# Fitting a nanobody to the RimI surface

How do you grip a surface where acidic side chains sit among histidines, arginines and nonpolar patches? Burying a charge costs hydration, so a binder has to supply polar partners while also fitting the rings next door. That is the problem posed by this site on RimI, the ribosomal protein S18 acetylase from Saccharopolyspora.

Target sequence: MSGRVERLTVADAGEVLTLQRAAYVTEAQAHDDVRLPPLLQTLDDVRADLARPSCLAWGCREAGRLVASVRVELHGATAELGRLMVAPDRQGHGLGTGMLLHAERNLPAQVEAIELFTGEHSTANLRLYRSMGYVETHRSPAGHYELIHFRKGLR

Starting nanobody: EVQLVESGGGLVQPGGSLRLSCAASGVIDNIKLMGWFRQAPGKGREFVATHYAKGFGGRTNYADSVKGRFTISRDNAGNSVYLQMNSLRAEDTAVYYCLFTLRSFYSPSDPYNYWGQGTQVTVSS

Computed backbone of the complex, before any changes:
Amino acid sequence: MSGRVERLTVADAGEVLTLQRAAYVTEAQAHDDVRLPPLLQTLDDVRADLARPSCLAWGCREAGRLVASVRVELHGATAELGRLMVAPDRQGHGLGTGMLLHAERNLPAQVEAIELFTGEHSTANLRLYRSMGYVETHRSPAGHYELIHFRKGLR
Amino acid sequence: EVQLVESGGGLVQPGGSLRLSCAASGVIDNIKLMGWFRQAPGKGREFVATHYAKGFGGRTNYADSVKGRFTISRDNAGNSVYLQMNSLRAEDTAVYYCLFTLRSFYSPSDPYNYWGQGTQVTVSS
Repeated sequence: MSGRVERLTVADAGEVLTLQRAAYVTEAQAHDDVRLPPLLQTLDDVRADLARPSCLAWGCREAGRLVASVRVELHGATAELGRLMVAPDRQGHGLGTGMLLHAERNLPAQVEAIELFTGEHSTANLRLYRSMGYVETHRSPAGHYELIHFRKGLR
Repeated sequence: EVQLVESGGGLVQPGGSLRLSCAASGVIDNIKLMGWFRQAPGKGREFVATHYAKGFGGRTNYADSVKGRFTISRDNAGNSVYLQMNSLRAEDTAVYYCLFTLRSFYSPSDPYNYWGQGTQVTVSS
């Protein structure tokens, strides 16, 4: 399995935005919701995310194309993980699992836990997080559906 | 220390309107989510409305009990959030608190929450 995982920077923002828009259409369809925050961000918003010192982003390339990515925001001993994204034509091949594992293994030493959330209809993501040892902590409203929140301790 | 200060509360008759304002006393970097919560006597603090910062998509969410009657908004500078409250009912009576957080979600005990001191809204004949 193929592409090497690398740290992303502001220079990658265009490809990150493109991947983000493509990957989150699946979530939009699953939840009948075209106003997901990842779909509303602009290029300048993605640049700002990637420029923050508290934001760590990684990606995987195949033949020069960014095909998977993950982002964390550091909050002291907790990392908020999000934007776990796989290009639609590369889904179902373990890339999402690989990005999640890479993020878990490459957090700063002071990080003790990862927190994340996903929509209740994100069946593939729910299976992934549960299989990787993430435990549901609570649910929150997002209009006509719920977000399911998870936490995993890194000890 | 940065403080959030709410204003605009008061006494109003059923069917009336109020506009709440909340402003930070200084700069808070990287706010992702802003919102309004309320607490009636003897109850826990309950969600009213949230607004993502512009840089995080600007999406709004509302509690079912206020949807269609309340509108959350923010200024472009990102240091103020507002709640326009129309068609007020007796059950809207509560202390209203604003929240700014660095997290992409609300969690009651999160250390990255900034809470205001609250402003009283009373809806009474």

Numbering runs sequentially along each chain, with no antibody numbering scheme. All structures and outcomes here come from computation, and no affinity has been measured. Each step is compared with the baseline, meaning the best design so far.

## Step 1: F56H and F105L

Once F56H and F105L are introduced, the predicted interaction weakens sharply. In the baseline, the binder's Phe56 (CDR2) rests against target Arg52, while its Phe105 (CDR3) lies against target Glu80, Phe117 and His149. Both swaps shrink the nonpolar surface, but the variant has no reliable pose to show which matters. The starting design remains the baseline.

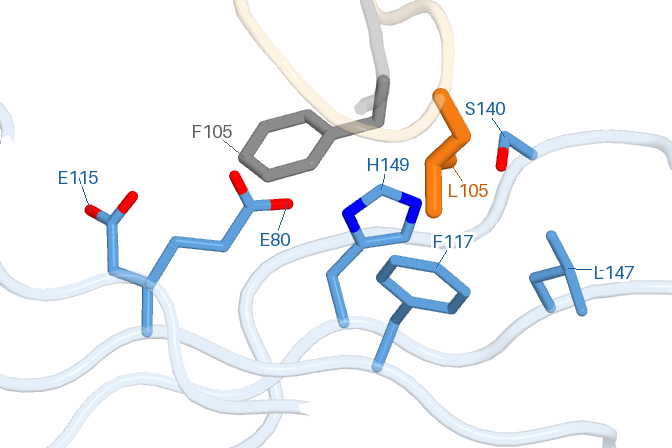
F105L near target Glu80, Phe117 and His149, with the old side chain gray, the new one orange and target residues blue. The close-ups each come from a single predicted structure, whose polar contacts are dashed; only those that persist from model to model count as bonds in the text.

## Step 2: G57A and Y112K

The predicted outcome for G57A with Y112K is a large loss, and both are dropped. The binder's Tyr112 (CDR3) normally leans on target His75 and hydrogen bonds to the backbone of His75 and Gly76, a combination lysine would struggle to copy. Alanine also restricts the CDR2 backbone where Gly57 skims the target. The new complex is too uncertain to interpret.

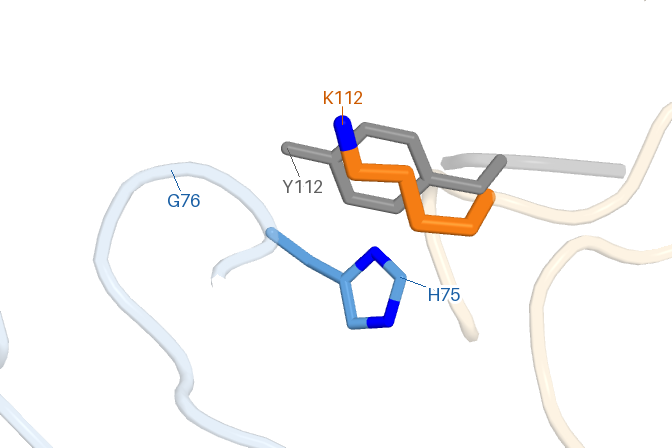
Y112K beside target His75 and Gly76.

## Step 3: K32Y and R59K

Consider K32Y with R59K, which is predicted to worsen binding greatly. The binder's Lys32 (CDR1) forms a salt bridge with target Glu73, despite the like charge of target Arg52 nearby. Its Arg59 (CDR2) pairs with target Asp33 and hydrogen bonds to the backbone of Arg35 and Ala142.

Tyrosine removes the charge at 32, and lysine lacks arginine's broad spread of donors at 59. Either could explain why the variant cannot be placed reliably. Neither is kept.

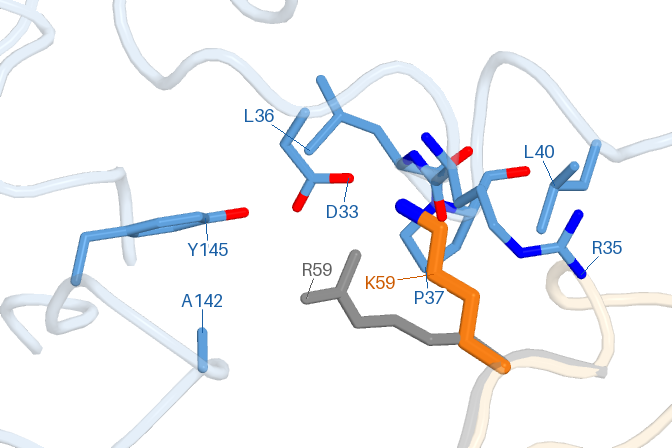
R59K overlaid on the baseline pose, near target Asp33, Arg35 and Ala142.

## Step 4: Y52W and G57K

Within the binder, Y52W and G57K greatly decrease predicted affinity and are discarded. The binder's Tyr52 (CDR2) sits against target Pro37, a natural partner for an aromatic ring, while its Gly57 grazes target Pro37, Leu40 and Gln41. Both replacements add bulk in the same corner, so crowding is plausible, though there is no dependable pose to confirm it.

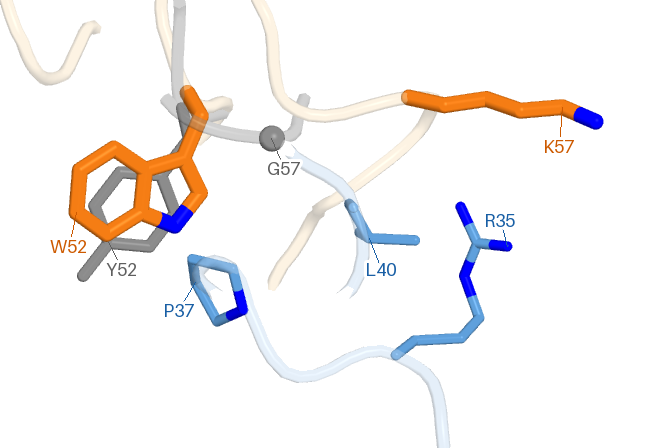
Y52W and G57K overlaid on the baseline pose, near target Arg35, Pro37 and Leu40.

## Step 5: L102K and S104A

The binder bearing L102K and S104A is predicted to engage the target less tightly than the baseline. In CDR3, Ser104 hydrogen bonds to target Glu80 through both backbone and side chain. Ala104 keeps only the backbone bond and picks up contact with target Phe117. The binder's Lys102 brushes target His75, as leucine did, and also Glu80.

Elsewhere, the binder's Lys32 gains a salt bridge to target Glu80, and its Phe56 leaves target Arg52. Losing the serine hydroxyl may be the main cost, but the swaps are not separated. The baseline stands.

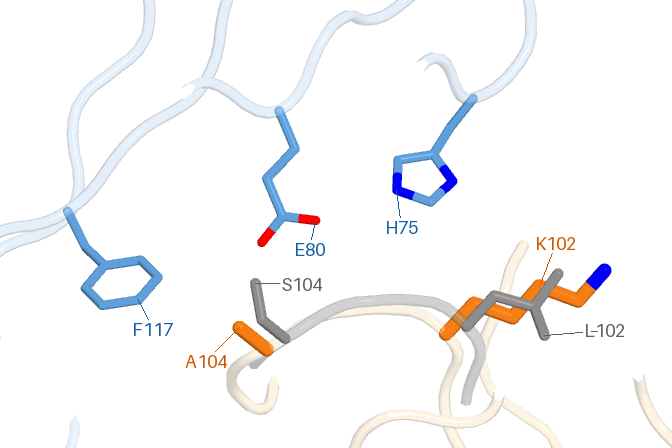
L102K and S104A near target His75, Glu80 and Phe117.

## Step 6: L102F and F105L

Once L102F and F105L go in, predicted binding falls steeply, so neither is retained. The pair adds a ring at binder position 102, which only brushes target His75, and removes the one against target Phe117 and His149. Leucine may fit those flat partners poorly, but no trustworthy pose emerges, and F105L again has a companion swap.

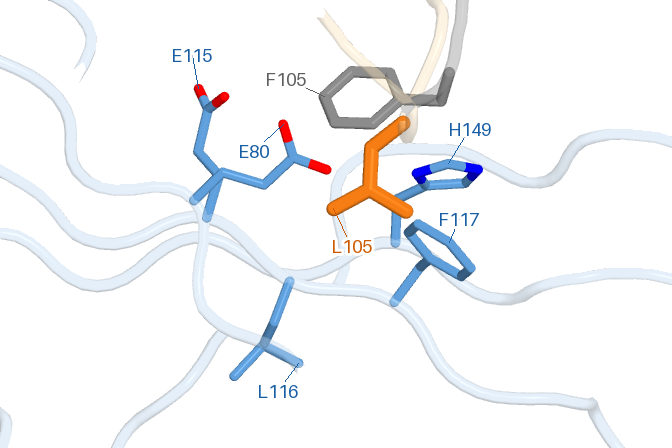
F105L overlaid on the baseline pose, near target Glu80, Phe117 and His149.

## Step 7: K54Y and R59L

For K54Y with R59L, the computed outcome is a heavy loss, with no clear binding geometry. The binder's Lys54 (CDR2) has only a glancing contact with target Asp45. Leucine at 59 can supply neither the salt bridge to target Asp33 nor the hydrogen bonds to the target backbone, making it the likelier culprit. Both are dropped.

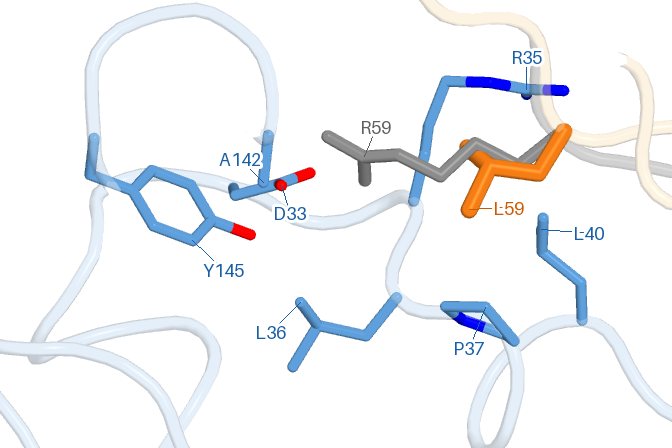
R59L overlaid on the baseline pose, near target Asp33, Arg35 and Ala142.

## Step 8: S104R and Y112L

Consider S104R with Y112L, which is expected to make binding much worse. Arginine could in principle pair with target Glu80, but the binder's small Ser104 already reaches it, so a long side chain may overshoot. Leucine at 112 also gives up the hydroxyl suited to the target's His75 and Gly76 backbone. The pose is unresolved and the baseline stays.

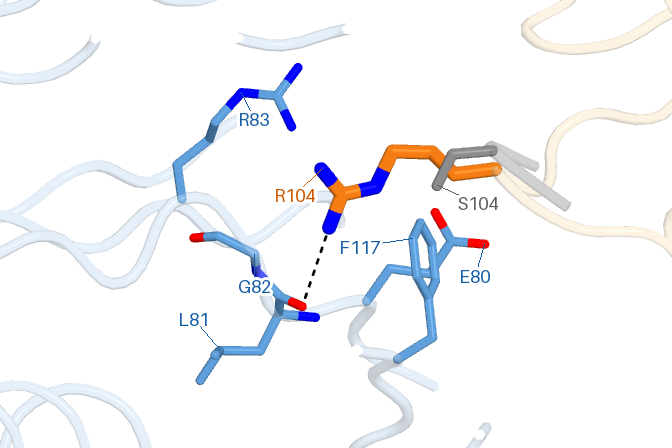
S104R near target Glu80, Arg83 and Phe117.

## Step 9: K32Y and L102V

The K32Y and L102V swaps sharply lower the binder's predicted affinity and are set aside. Valine shortens a binder side chain that hardly reaches target His75, while tyrosine forfeits the salt bridge to target Glu73. The lost charge looks more serious, although without a credible pose that is only an inference.

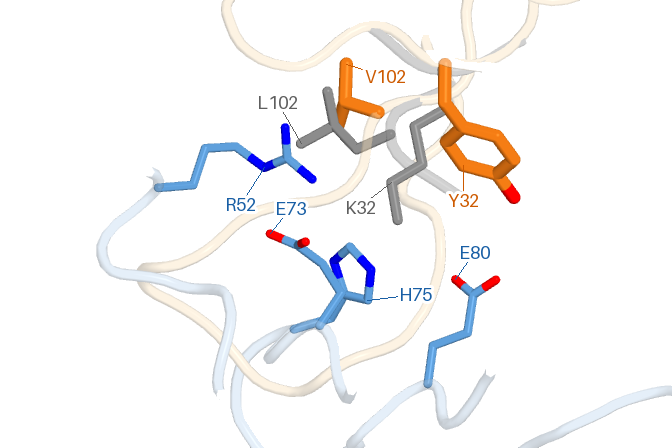
K32Y and L102V overlaid on the baseline pose, near target Arg52, Glu73 and His75.

## Step 10: G57P and R59K

The binder bearing G57P and R59K is modelled as holding on far less tightly than the baseline, which stays. Proline constrains CDR2 close to where the backbone of the binder's Gly55 hydrogen bonds to target Gln41. Lysine at 59 keeps the charge facing target Asp33 but may not span arginine's other partners. The variant's placement is uncertain.

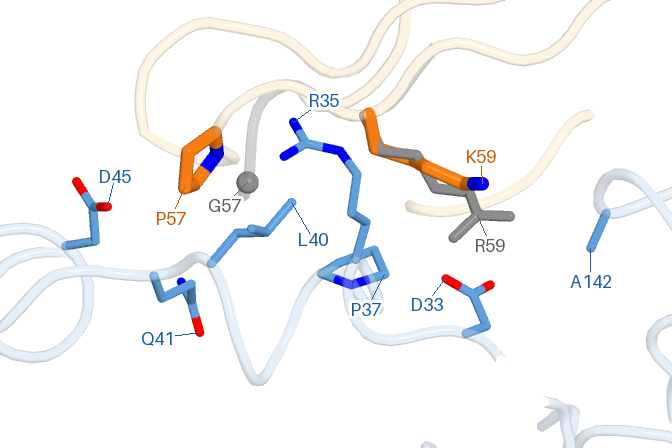
G57P and R59K overlaid on the baseline pose, near target Asp33, Pro37 and Gln41.

## Step 11: G57K and L102F

Once G57K and L102F are introduced, the predicted interaction becomes much weaker and loses any well-defined pose. Both original binder residues touch the target only lightly, Gly57 near Pro37 and Leu102 near His75. A light contact need not mean spare room, and glycine may matter for loop shape. Neither swap is carried forward.

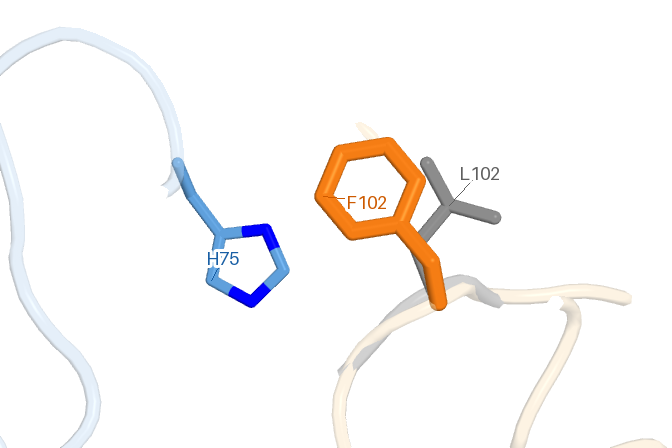
L102F overlaid on the baseline pose, beside target His75.

## Step 12: R59H and L102I

The predicted result for R59H with L102I is a large loss, so the baseline is unchanged. Isoleucine is a modest alteration beside target His75. Histidine, however, is shorter than arginine and mostly neutral, so it probably cannot maintain the binder's link to target Asp33. No convincing complex is available to check this.

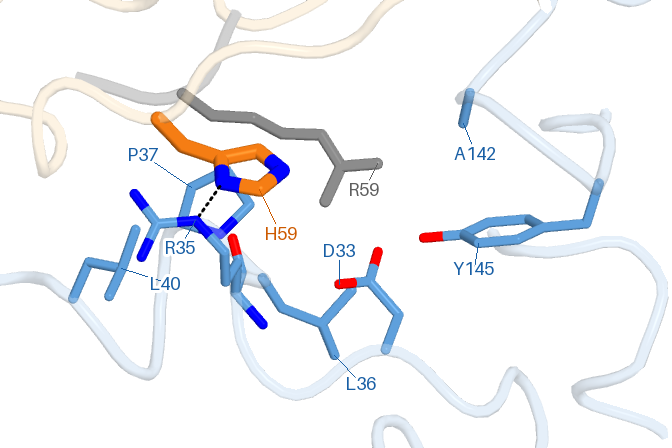
R59H near target Asp33, Arg35 and Ala142.

## Step 13: G57A and S104D

Consider G57A with S104D, which greatly worsens predicted binding and is rejected. Aspartate replaces the binder hydroxyl bonded to target Glu80 with a like charge, so repulsion is a reasonable guess. The pose is unreliable, though, and the swap at Gly57 may contribute too.

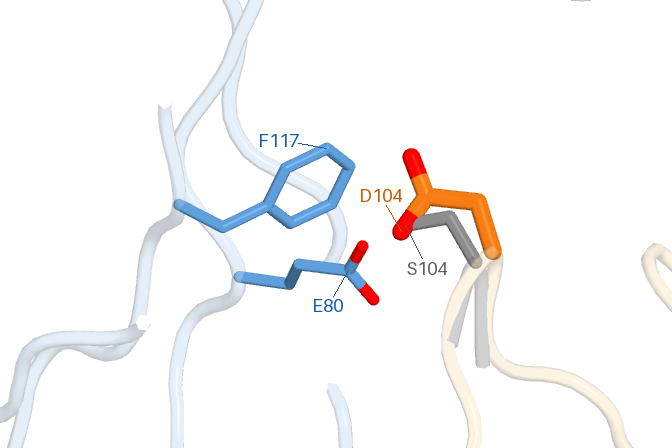
S104D overlaid on the baseline pose, near target Glu80 and Phe117.

## Step 14: K32F and R59M

Within the binder, K32F and R59M cut predicted affinity severely, leaving the docking uncertain. Methionine might preserve the contact that the binder's Arg59 makes with target Pro37, but neither new residue can form a salt bridge. Target Glu73 and Asp33 would both lose their partners. The baseline is kept.

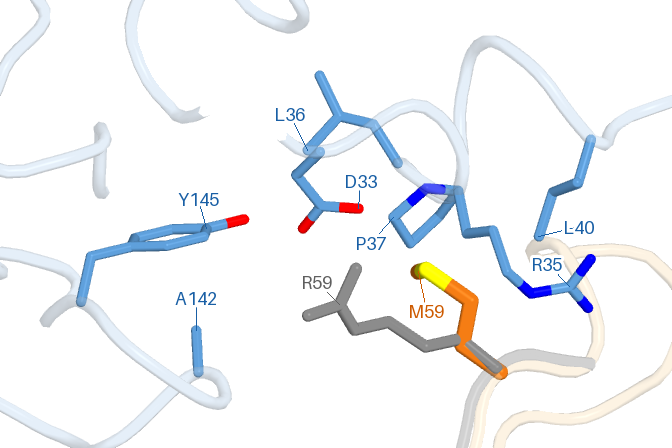
R59M overlaid on the baseline pose, near target Asp33, Pro37 and Ala142.

## Step 15: K54S and F105Y

The binder bearing K54S and F105Y is predicted to bind far more weakly than the baseline, and both swaps are dropped. Serine removes a positive charge near target Asp45, while tyrosine adds a hydroxyl to the ring beside target Glu80, Phe117 and His149. These look like mild changes, and the old contacts do not explain why no firm pose is found.

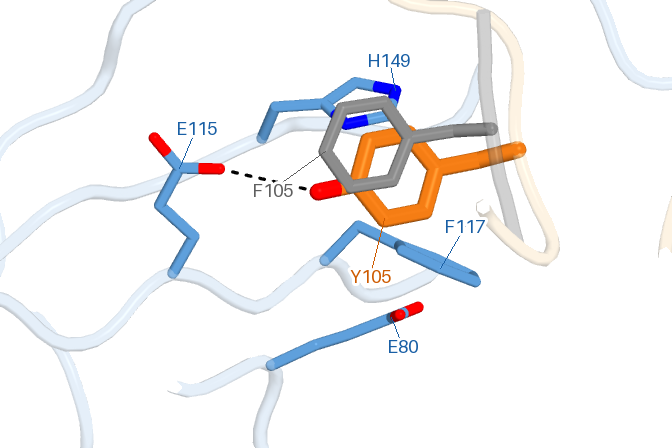
F105Y near target Glu80, Phe117 and His149.

## Step 16: L102T and F105E

Once L102T and F105E are introduced, the predicted interaction strengthens, and this variant becomes the baseline. The binder's Thr102 skims target His75, as leucine did. Its Glu105 keeps phenylalanine's contacts with target Phe117 and His149, adds Leu147 and no longer presses against Glu80.

Elsewhere, the binder's Lys32 gains a salt bridge to target Glu80, and its Pro108 settles against target His138. Glutamate makes no salt bridge of its own here, so the benefit may come from CDR3 seating differently. The credit belongs to the pair.

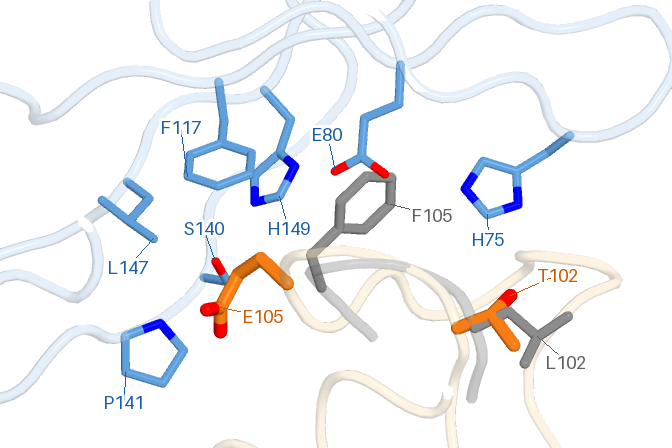
L102T and F105E near target His75, Phe117, Leu147 and His149.

## Step 17: F56L and S107R

The predicted outcome for F56L with S107R is a gain, and both join the baseline. In CDR3, Ser107 only grazed target His138. Arg107 lies against His138 and forms a salt bridge with target Glu115, so its length and charge both appear useful.

The binder's Leu56 gives up phenylalanine's contact with target Arg52 for light touches on Pro37, Leu40, Gln41 and Arg83. Its Thr102 now hydrogen bonds to target His75, while its Lys32 loses the bridge to target Glu80. Arg107 is the more obvious contributor, but it is not tested alone.

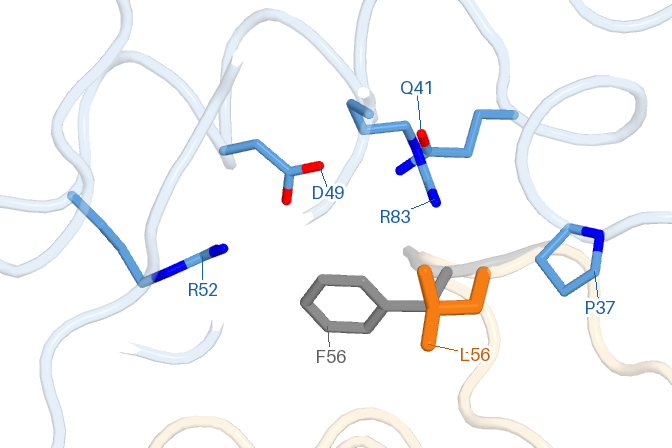
F56L near target Pro37, Gln41, Arg52 and Arg83.

## Step 18: E105F and R107S

Consider E105F with R107S, which is predicted to worsen binding. These swaps restore two starting residues. The binder's Phe105 returns to target Glu80 and loses Leu147, and its Ser107 cannot keep the salt bridge to target Glu115. Binder Pro108 also leaves target His138, though binder Lys32 fits more closely against target Glu73.

This supports Glu105 and Arg107 as a pair without dividing the credit, and both stay in the baseline.

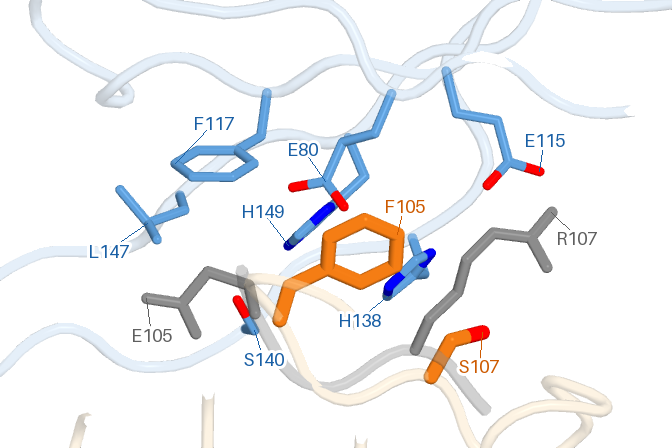
E105F and R107S near target Glu115, Phe117, His138 and His149.

## What this target wants

The best design comes from step 17 and carries F56L, L102T, F105E and S107R. It is predicted to bind far better than the start, with a confidently modelled interface.

Final nanobody: EVQLVESGGGLVQPGGSLRLSCAASGVIDNIKLMGWFRQAPGKGREFVATHYAKGLGGRTNYADSVKGRFTISRDNAGNSVYLQMNSLRAEDTAVYYCLFTTRSEYRPSDPYNYWGQGTQVTVSS

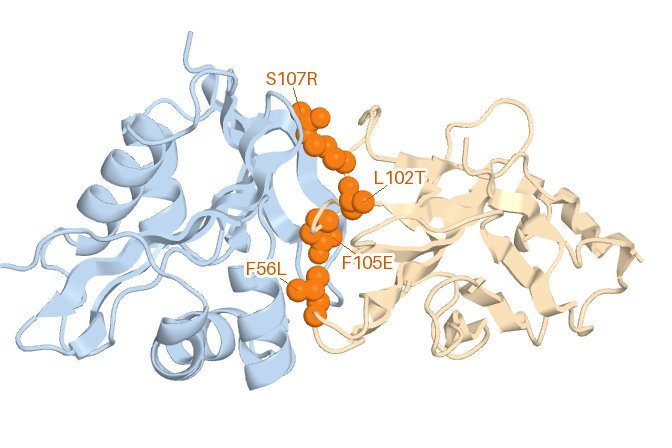
The final complex, with the target pale blue, the binder pale orange and the side chains that differ from the start shown as orange spheres.

The predictions favor positive binder side chains facing the target's acids: Lys32 at Glu73, Arg59 at Asp33, and Arg103 and Arg107 at Glu115. They also favor small hydroxyl residues in CDR3, with Thr102 bonding to target His75 and Ser104 to target Glu80.

Binder Glu105 fits against target Phe117, Leu147 and His149, so that position need not be aromatic. Rings are retained at binder Tyr52, against target Pro37, and Tyr112, against target His75 and Gly76. In CDR2, the preferred design has leucine at 56 and keeps glycine at 57.

The predictions disfavor variants that replace the binder's Lys32, Gly57, Arg59, Ser104 or Tyr112, including those with the seemingly conservative R59K. Since every swap came with a partner, treat these as positions to change cautiously rather than as individually established requirements.